# Fitting a nanobody to a helix and strand of SpoVG

An acidic helix beside an exposed strand poses a mixed chemical problem: a binder must find partners for carboxylates that would otherwise face water, while also fitting against backbone and nonpolar side chains. The target here, bacterial stage V sporulation protein G (SpoVG), presented such a site to a nanobody. Structures and outcomes alike were computed, with each effect judged from a predicted interface and nothing measured at the bench.

Target sequence: MDVTDAKVYPVKDSKNKIRAYAHIVLNEALRLSGLKVIEGENGLFVGYPSEKGQDGKYHSLFNPITRESRNIIQDVVLENYERAIAAVL

Starting nanobody: EVQLVESGGGLVRAGGSLRLSCAASLRSSDLRPESMGWFRQDPGKEREFVAAIYSLSGDTSYPDSVKGRFTISKDNARNAVYLQMNNLKPEDTAVYYCAVFASDRELGVLRAYWGQGTQVTVSS

Computed backbone of the complex, before any changes:
């Protein structure tokens, strides 16, 4: 699984923990949108889009199901985030 | 778990040069460095970004205030990062902090780790 493109869109003057929105392209073939860069208690991580189901609980629309795929996505998205916020300085 | 040791600061005349060094010790197998960089701060002001080098791309970033004068580099064998500062100006006077941004694979987050700082003073 290769992340072949990533676009990160920082949020200016955010009043919540969302620092950016992002999309990625997998294997030059699949675009996944609605990713978020989130500042949690223990550091930055990537959030995935979710919806409230009929059971009243939130369910991810998609997410990595292996540590390897999670790490690949996070490494690419968070490096692009760091570079994007450095460019506006 | 993470130790950062900065060195190379000091007093220099305007137009001079300094080379800062930062050695990182990451003792946990769950920590993966994503980027290393330098920030600076005057008393009573916010910390200012100075330079970064990114592990995946190998790219570097600099703000316009130092671009062309400062160069960041790293030595992967020593887990060290360097800042070559040329044509120094009095406005470059600050405490310089080394930073490592590392993924914690167990927690699934990116964390920042900071050194204690090294003083750089540029006299007229």
């Amino acid at each position: 699984m290769d992340v072949t493109d990533a676009k990160v869109y920082p949020v200016k003057d955010s009043k919540n923990k969302i620092r950016a929105y992002a999309h990625i392209v997998l294997n030059e073939a699949l675009r996944l949108s609605g990713l978020k860069v989130i500042e949690g208690e223990n550091g930055l991580f990537v959030g995935y889009p979710s919806e409230k189901g009929q059971d009243g609980k939130y369910h991810s629309l998609f997410n990595p199901i292996t540590r390897e795929s999670r790490n690949i996505i996070q490494d690419v998205v968070l490096e692009n985030y760091e570079r994007a916020i450095a460019a506006v300085l | 778990e993470v130790q950062l040791v900065e060195s190379g600061g000091g007093l220099v005349r305007a137009g001079g040069s300094l080379r800062l060094s930062c050695a990182a010790s990451l003792r946990s197998s769950d920590l993966r460095p994503e980027s290393m960089g330098w920030f600076r701060q005057d008393p009573g002001k916010e910390r200012e970004f100075v330079a970064a080098i990114y592990s995946l791309s190998g790219d570097t970033s600099y703000p316009d205030s130092v671009k062309g004068r400062f160069t960041i580099s790293k030595d992967n064998a020593r887990n060290a990062v360097y800042l070559q500062m040329n044509n120094l100006k009095p406005e470059d006077t600050a405490v310089y902090y080394c930073a490592v941004f590392a993924s914690d694979r167990e927690l699934g987050v990116l964390r920042a780790y900071w050194g204690q700082g090294t003083q750089v003073t540029v006299s007229s």

Numbering runs sequentially along each chain and follows no antibody scheme. Initially, the binder's CDR1 and CDR2 loops faced the target helix around D75, E79, E82 and R83, while CDR3 reached from that helix to the target strand G43–F45. Each trial changed the best nanobody so far, called the template, and was compared with it.

## CDR3 between strand and helix

In trial 1, V109T was predicted to impair binding severely. The valine had rested against target N42, G43 and F45, and the variant could not be placed reliably. Threonine is similar in shape but replaces a methyl with a hydroxyl, so the result suggested that polarity was costly here.

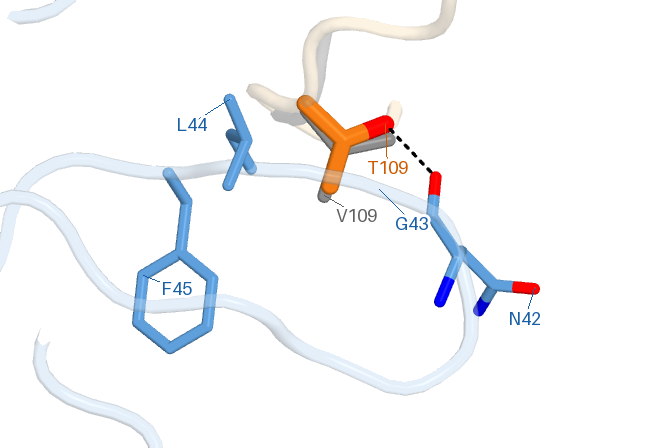
V109T is shown beside target N42, G43, L44 and F45, with the old side chain gray, the new one orange and the target residues blue. Throughout, dashed lines are the polar contacts of just the one model drawn; the text counts only contacts that most of the models share.

Trial 2, S103N/L110G, was computed to be unfavorable. Binder S103 had only grazed target D75, whereas L110 had paired its backbone with target L44 and packed against L44, L78 and E82. No dependable pose emerged. Losing the leucine's nonpolar bulk was a plausible cause, although the changes were not separated.

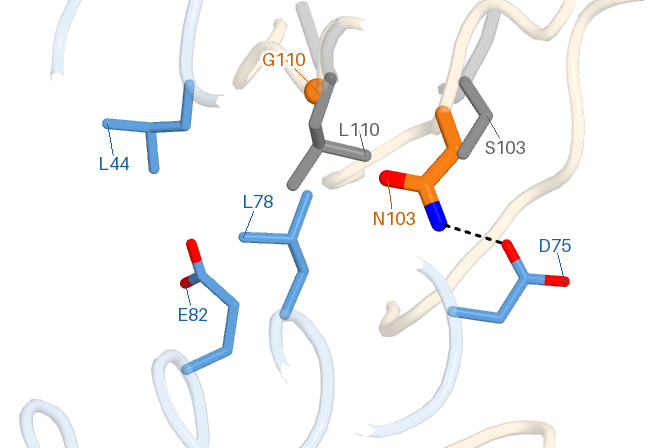
S103N/L110G is shown with target L44, D75, L78 and E82.

G108S/R111P, in trial 3, was expected to reduce affinity greatly. The backbone of binder G108 had hydrogen-bonded to target Q74, and binder R111 to the backbone of target N42. The variant's placement was uncertain. Both changes restrict the backbone, and proline also lacks arginine's hydrogen-bond donors, so either could have been responsible.

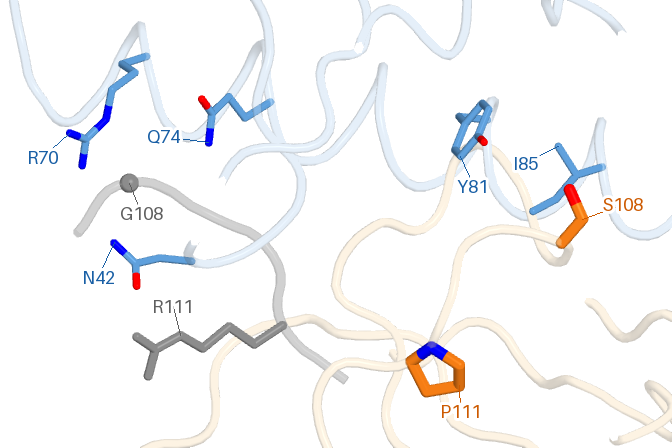
G108S/R111P is laid onto the template's pose near target N42, R70, Q74, Y81 and I85.

Trial 4 made G108I alone, which was predicted to impair binding strongly. The glycine's bond to target Q74 gave way to an unresolved interface. A branched side chain may have crowded this close approach or resisted a backbone shape open to glycine. The starting design remained the template.

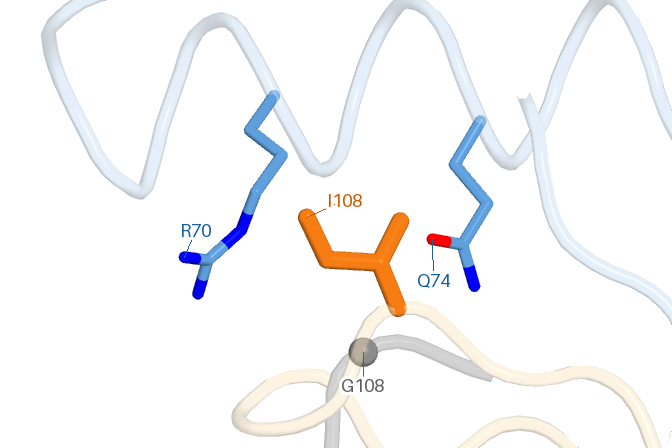
G108I is shown beside target R70 and Q74.

## The helix around target E82 and R83

In trial 5, S35N/D59E was predicted to improve binding. Binder N35 kept the hydrogen bond to target E82, and E59 kept the salt bridge to target R83. Elsewhere, binder E34 stopped packing against target D75 and no longer lay near the like charge of E79, while binder L110 lost its packing with target L44. The longer side chains may have preserved their pairings while easing repulsion, but neither could be credited alone. Both entered the template.

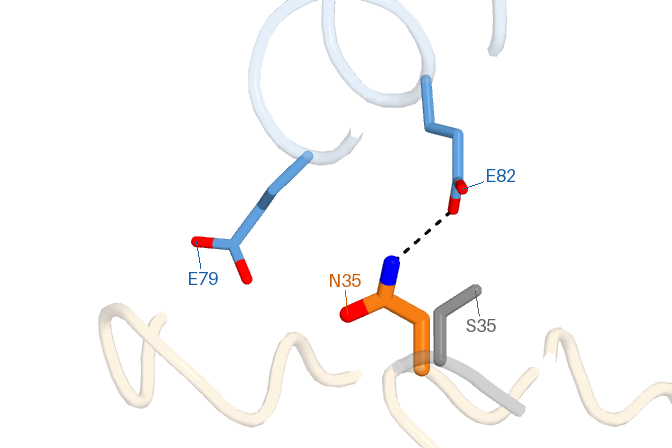
S35N is shown with target E79 and E82.

## Along the CDR3 loop

E106A, in trial 6, was expected to enhance affinity and was carried forward. Neither side chain made a lasting contact with the target, so contacts did not explain the gain. Removing negative charge from a binder facing an acidic helix may have helped at longer range.

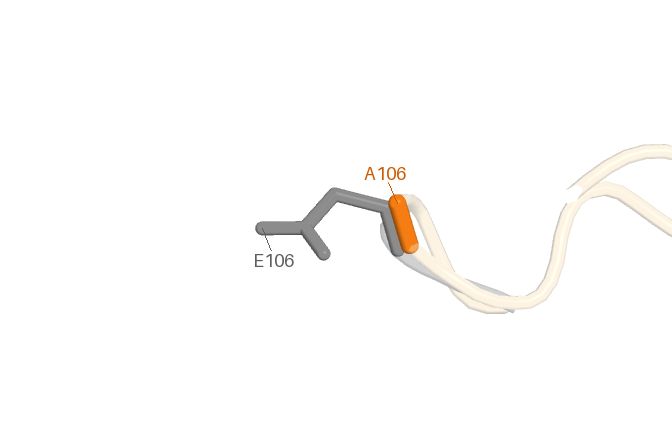
E106A is shown with no target residue near enough to be drawn.

Trial 7, G108Y, was computed to be highly unfavorable. The tyrosine retained the backbone bond to target Q74 and added packing against target R70 and N71, while binder L110 gained contact with target E82. These additions did not account for the loss. As with isoleucine, the loop may have accommodated a side chain only with strain.

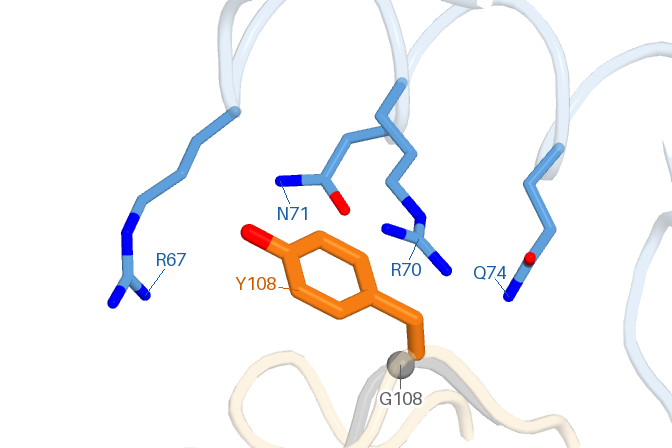
G108Y is shown among target R67, R70, N71 and Q74.

For R105E/R111N, in trial 8, a large reduction in affinity was expected. Binder R105 had bonded through its backbone to target R70, lain against N71 and formed a salt bridge with D75, while binder R111 had engaged target N42. The variant had no trustworthy pose. Glutamate could have been repelled by target D75, and asparagine may have been too short to replace arginine.

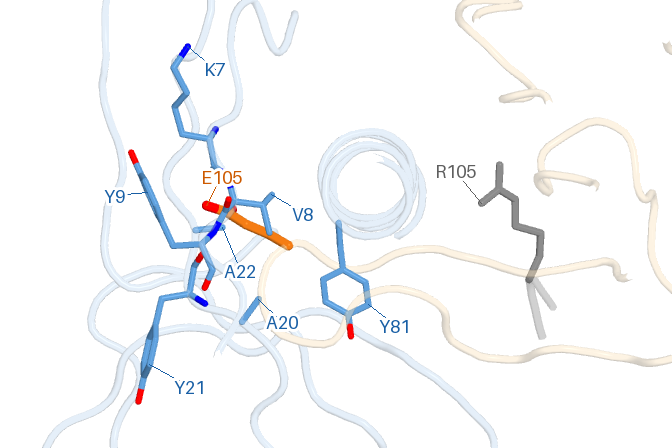
R105E is shown with the variant laid onto the template's pose and target K7, V8, Y9, A20, Y21, A22 and Y81 drawn.

Trial 9 combined G108L/V109L and was predicted to impair binding sharply. The original pair had spanned target Q74 and the patch at N42, G43 and F45, but the enlarged pair found no convincing fit. Earlier results suggested that losing the glycine could suffice, leaving the effect of V109L unknown.

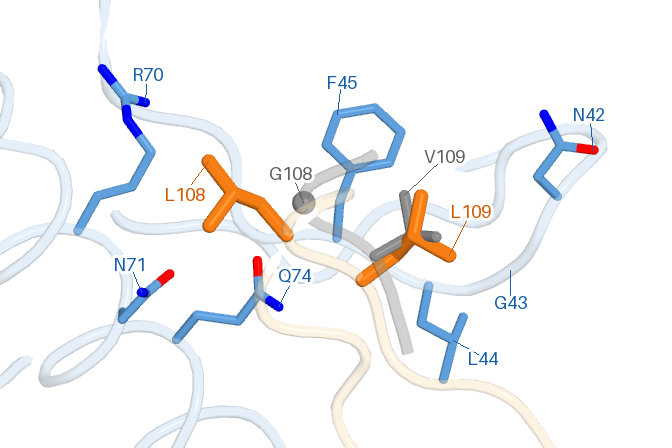
G108L/V109L is shown with target N42–F45, R70, N71 and Q74.

R105H/V109M, in trial 10, was computed to be very unfavorable. The binder shifted: H105 gave up arginine's contacts with target R70, N71 and D75 for a backbone pairing with target G43, and M109 kept none of valine's packing. Binder F39 and F49 gained contacts with target L89 and A87 respectively, while binder Y54 lost target E82. The rearranged interface apparently made a poor substitute.

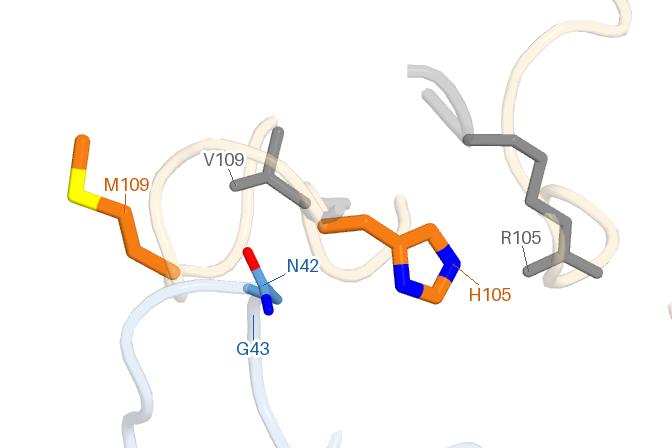
R105H/V109M is shown near target N42 and G43, with the old binder laid onto the new pose.

In trial 11, L107Q was expected to reduce affinity greatly. The leucine had merely brushed target N42, yet the variant could not be positioned with confidence. So slight a contact explained little; the leucine perhaps supported the loop's own shape. The template was still the design from trial 6.

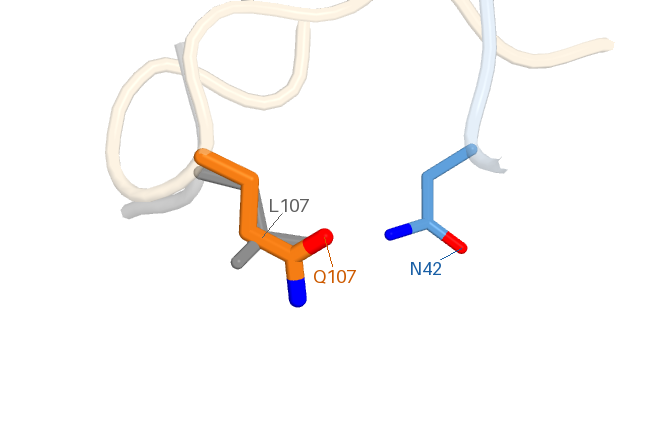
L107Q is shown beside target N42.

## The helix around target D75 and E79

Trial 12, L56V/R105N, was predicted to impair binding severely. Binder L56 had covered target D75, V76 and E79, with a backbone bond to E79, and binder R105 had paired with target D75. No reliable arrangement replaced these contacts. Valine's shorter reach, the lost positive charge, or both may have mattered.

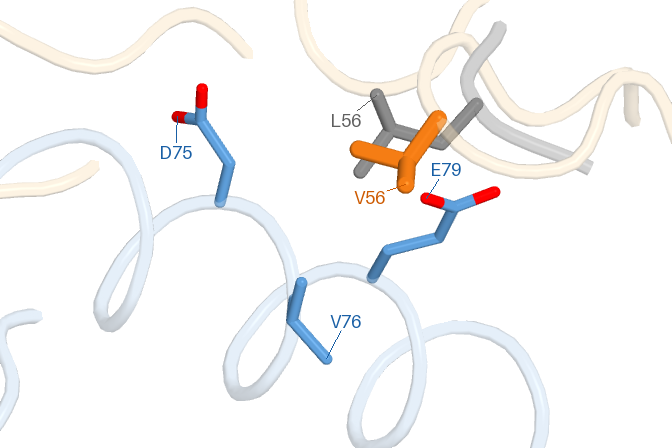
L56V is shown with target D75, V76 and E79.

N35K, in trial 13, was computed to be strongly unfavorable. In this template the asparagine made only marginal contact with target E79 and E82, and the lysine variant had no settled pose. Although its charge complemented those acids, lysine may have been too long for the available space.

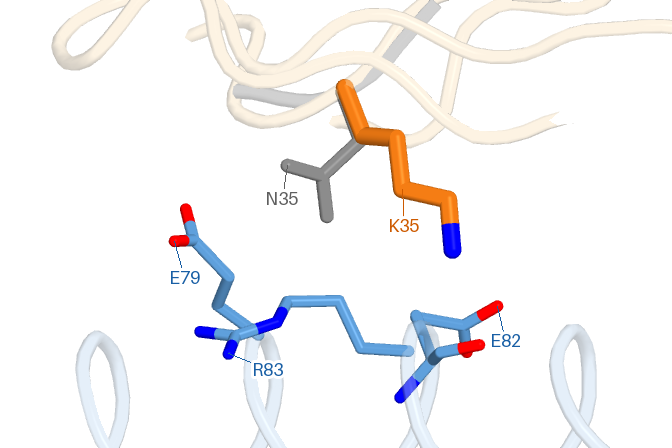
N35K is laid onto the template's pose near target E79, E82 and R83.

In trial 14, S55D was expected to reduce affinity steeply. The serine's backbone had hydrogen-bonded to target E79, which the aspartate scarcely contacted, although binder E34 regained packing against target D75. Repulsion between carboxylates probably disturbed the way CDR2 held target E79. The template again stayed unchanged.

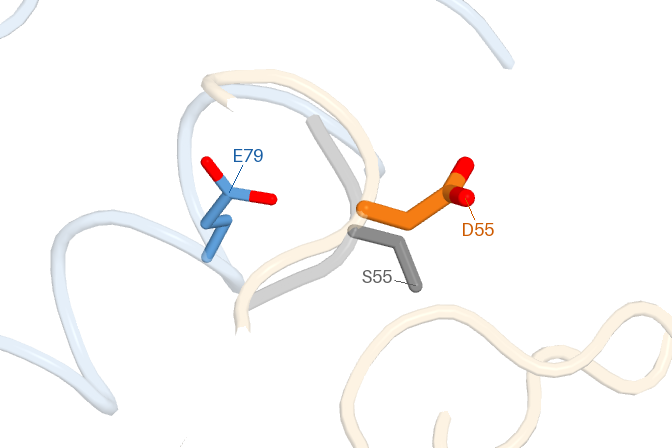
S55D is shown beside target E79.

Trial 15, E34R/N35S, was predicted to improve binding and became the template. Where binder E34 had placed a like charge near target D75, arginine packed against it and formed a salt bridge. The restored S35 hydrogen-bonded to target E82, and binder R105 gained a hydrogen bond to target N71. Turning repulsion into attraction was a likely contribution, but could not be separated from the return to serine.

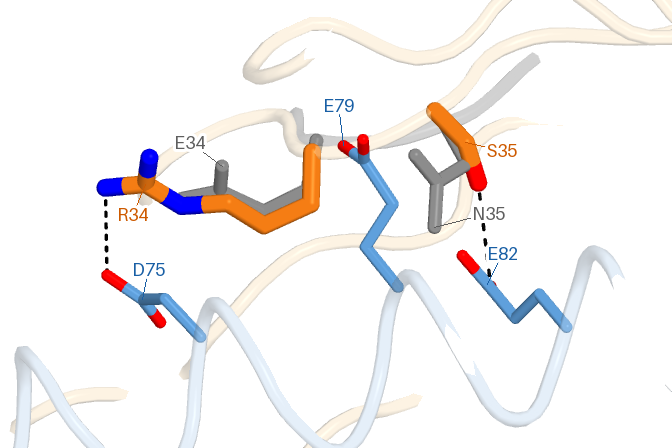
E34R/N35S is shown with target D75, E79 and E82.

R105Y, in trial 16, was computed to be favorable and was kept. Arginine's salt bridge with target D75 and hydrogen bond to N71 disappeared. Tyrosine packed against both residues, hydrogen-bonded to D75 and made a backbone bond to target R70, while binder S103 also gained a hydrogen bond to target D75. With binder R34 already supplying a countercharge, a broad ring bearing a hydroxyl may have suited this surface better than another cation.

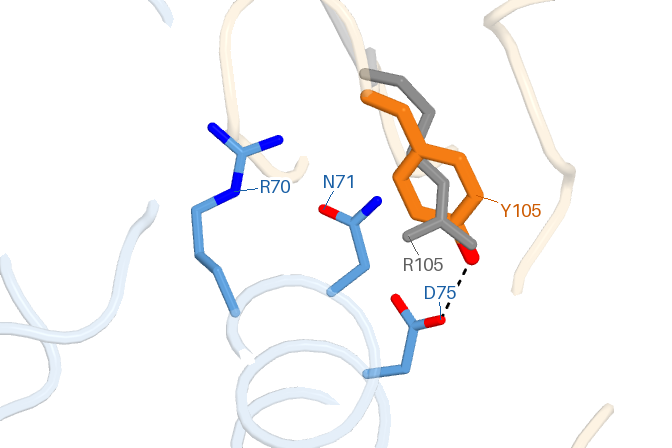
R105Y is shown with target R70, N71 and D75.

## The interface as a whole

The best design came from trial 16 and carried E34R/D59E/R105Y/E106A, with position 35 back at serine. It was predicted to bind far better than the starting nanobody, in a confidently modelled pose.

Final nanobody: EVQLVESGGGLVRAGGSLRLSCAASLRSSDLRPRSMGWFRQDPGKEREFVAAIYSLSGETSYPDSVKGRFTISKDNARNAVYLQMNNLKPEDTAVYYCAVFASDYALGVLRAYWGQGTQVTVSS

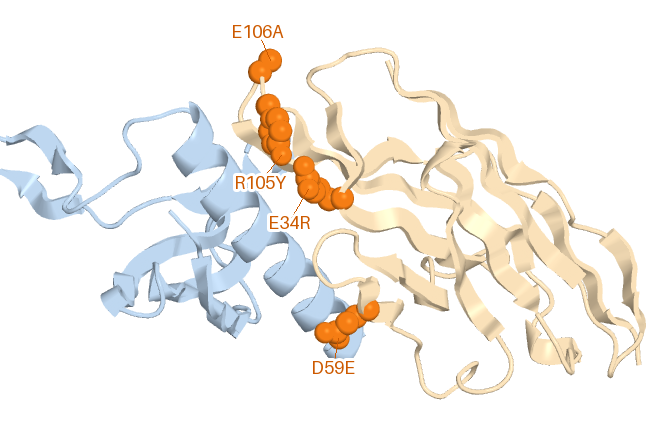
The final complex is shown with the target pale blue, the binder pale orange and the side chains that differ from the start as orange spheres.

Along the helix, the predictions favored a binder that gave the target's charges well-placed partners. Binder R34, S103 and Y105 met target D75, the backbone of binder residues 55–57 held target E79, a small polar side chain at binder position 35 met target E82, and an acid at binder position 59 paired with target R83. Aromatic or aliphatic groups at binder F49, Y54, L56 and F101 supplied packing, although none was varied alone.

Toward the strand, the predictions favored keeping the binder's L107–R111 segment intact, with nonpolar L107 and V109 flanking G108. Support for the bulky L110 and the hydrogen-bonding R111 came only from paired changes. The choices to avoid in the binder were a bulky side chain at 108, added polarity at 107 or 109, an acid at 55 and lysine at 35. Even on this acidic surface, positive charge appeared useful only where the side chain also fitted.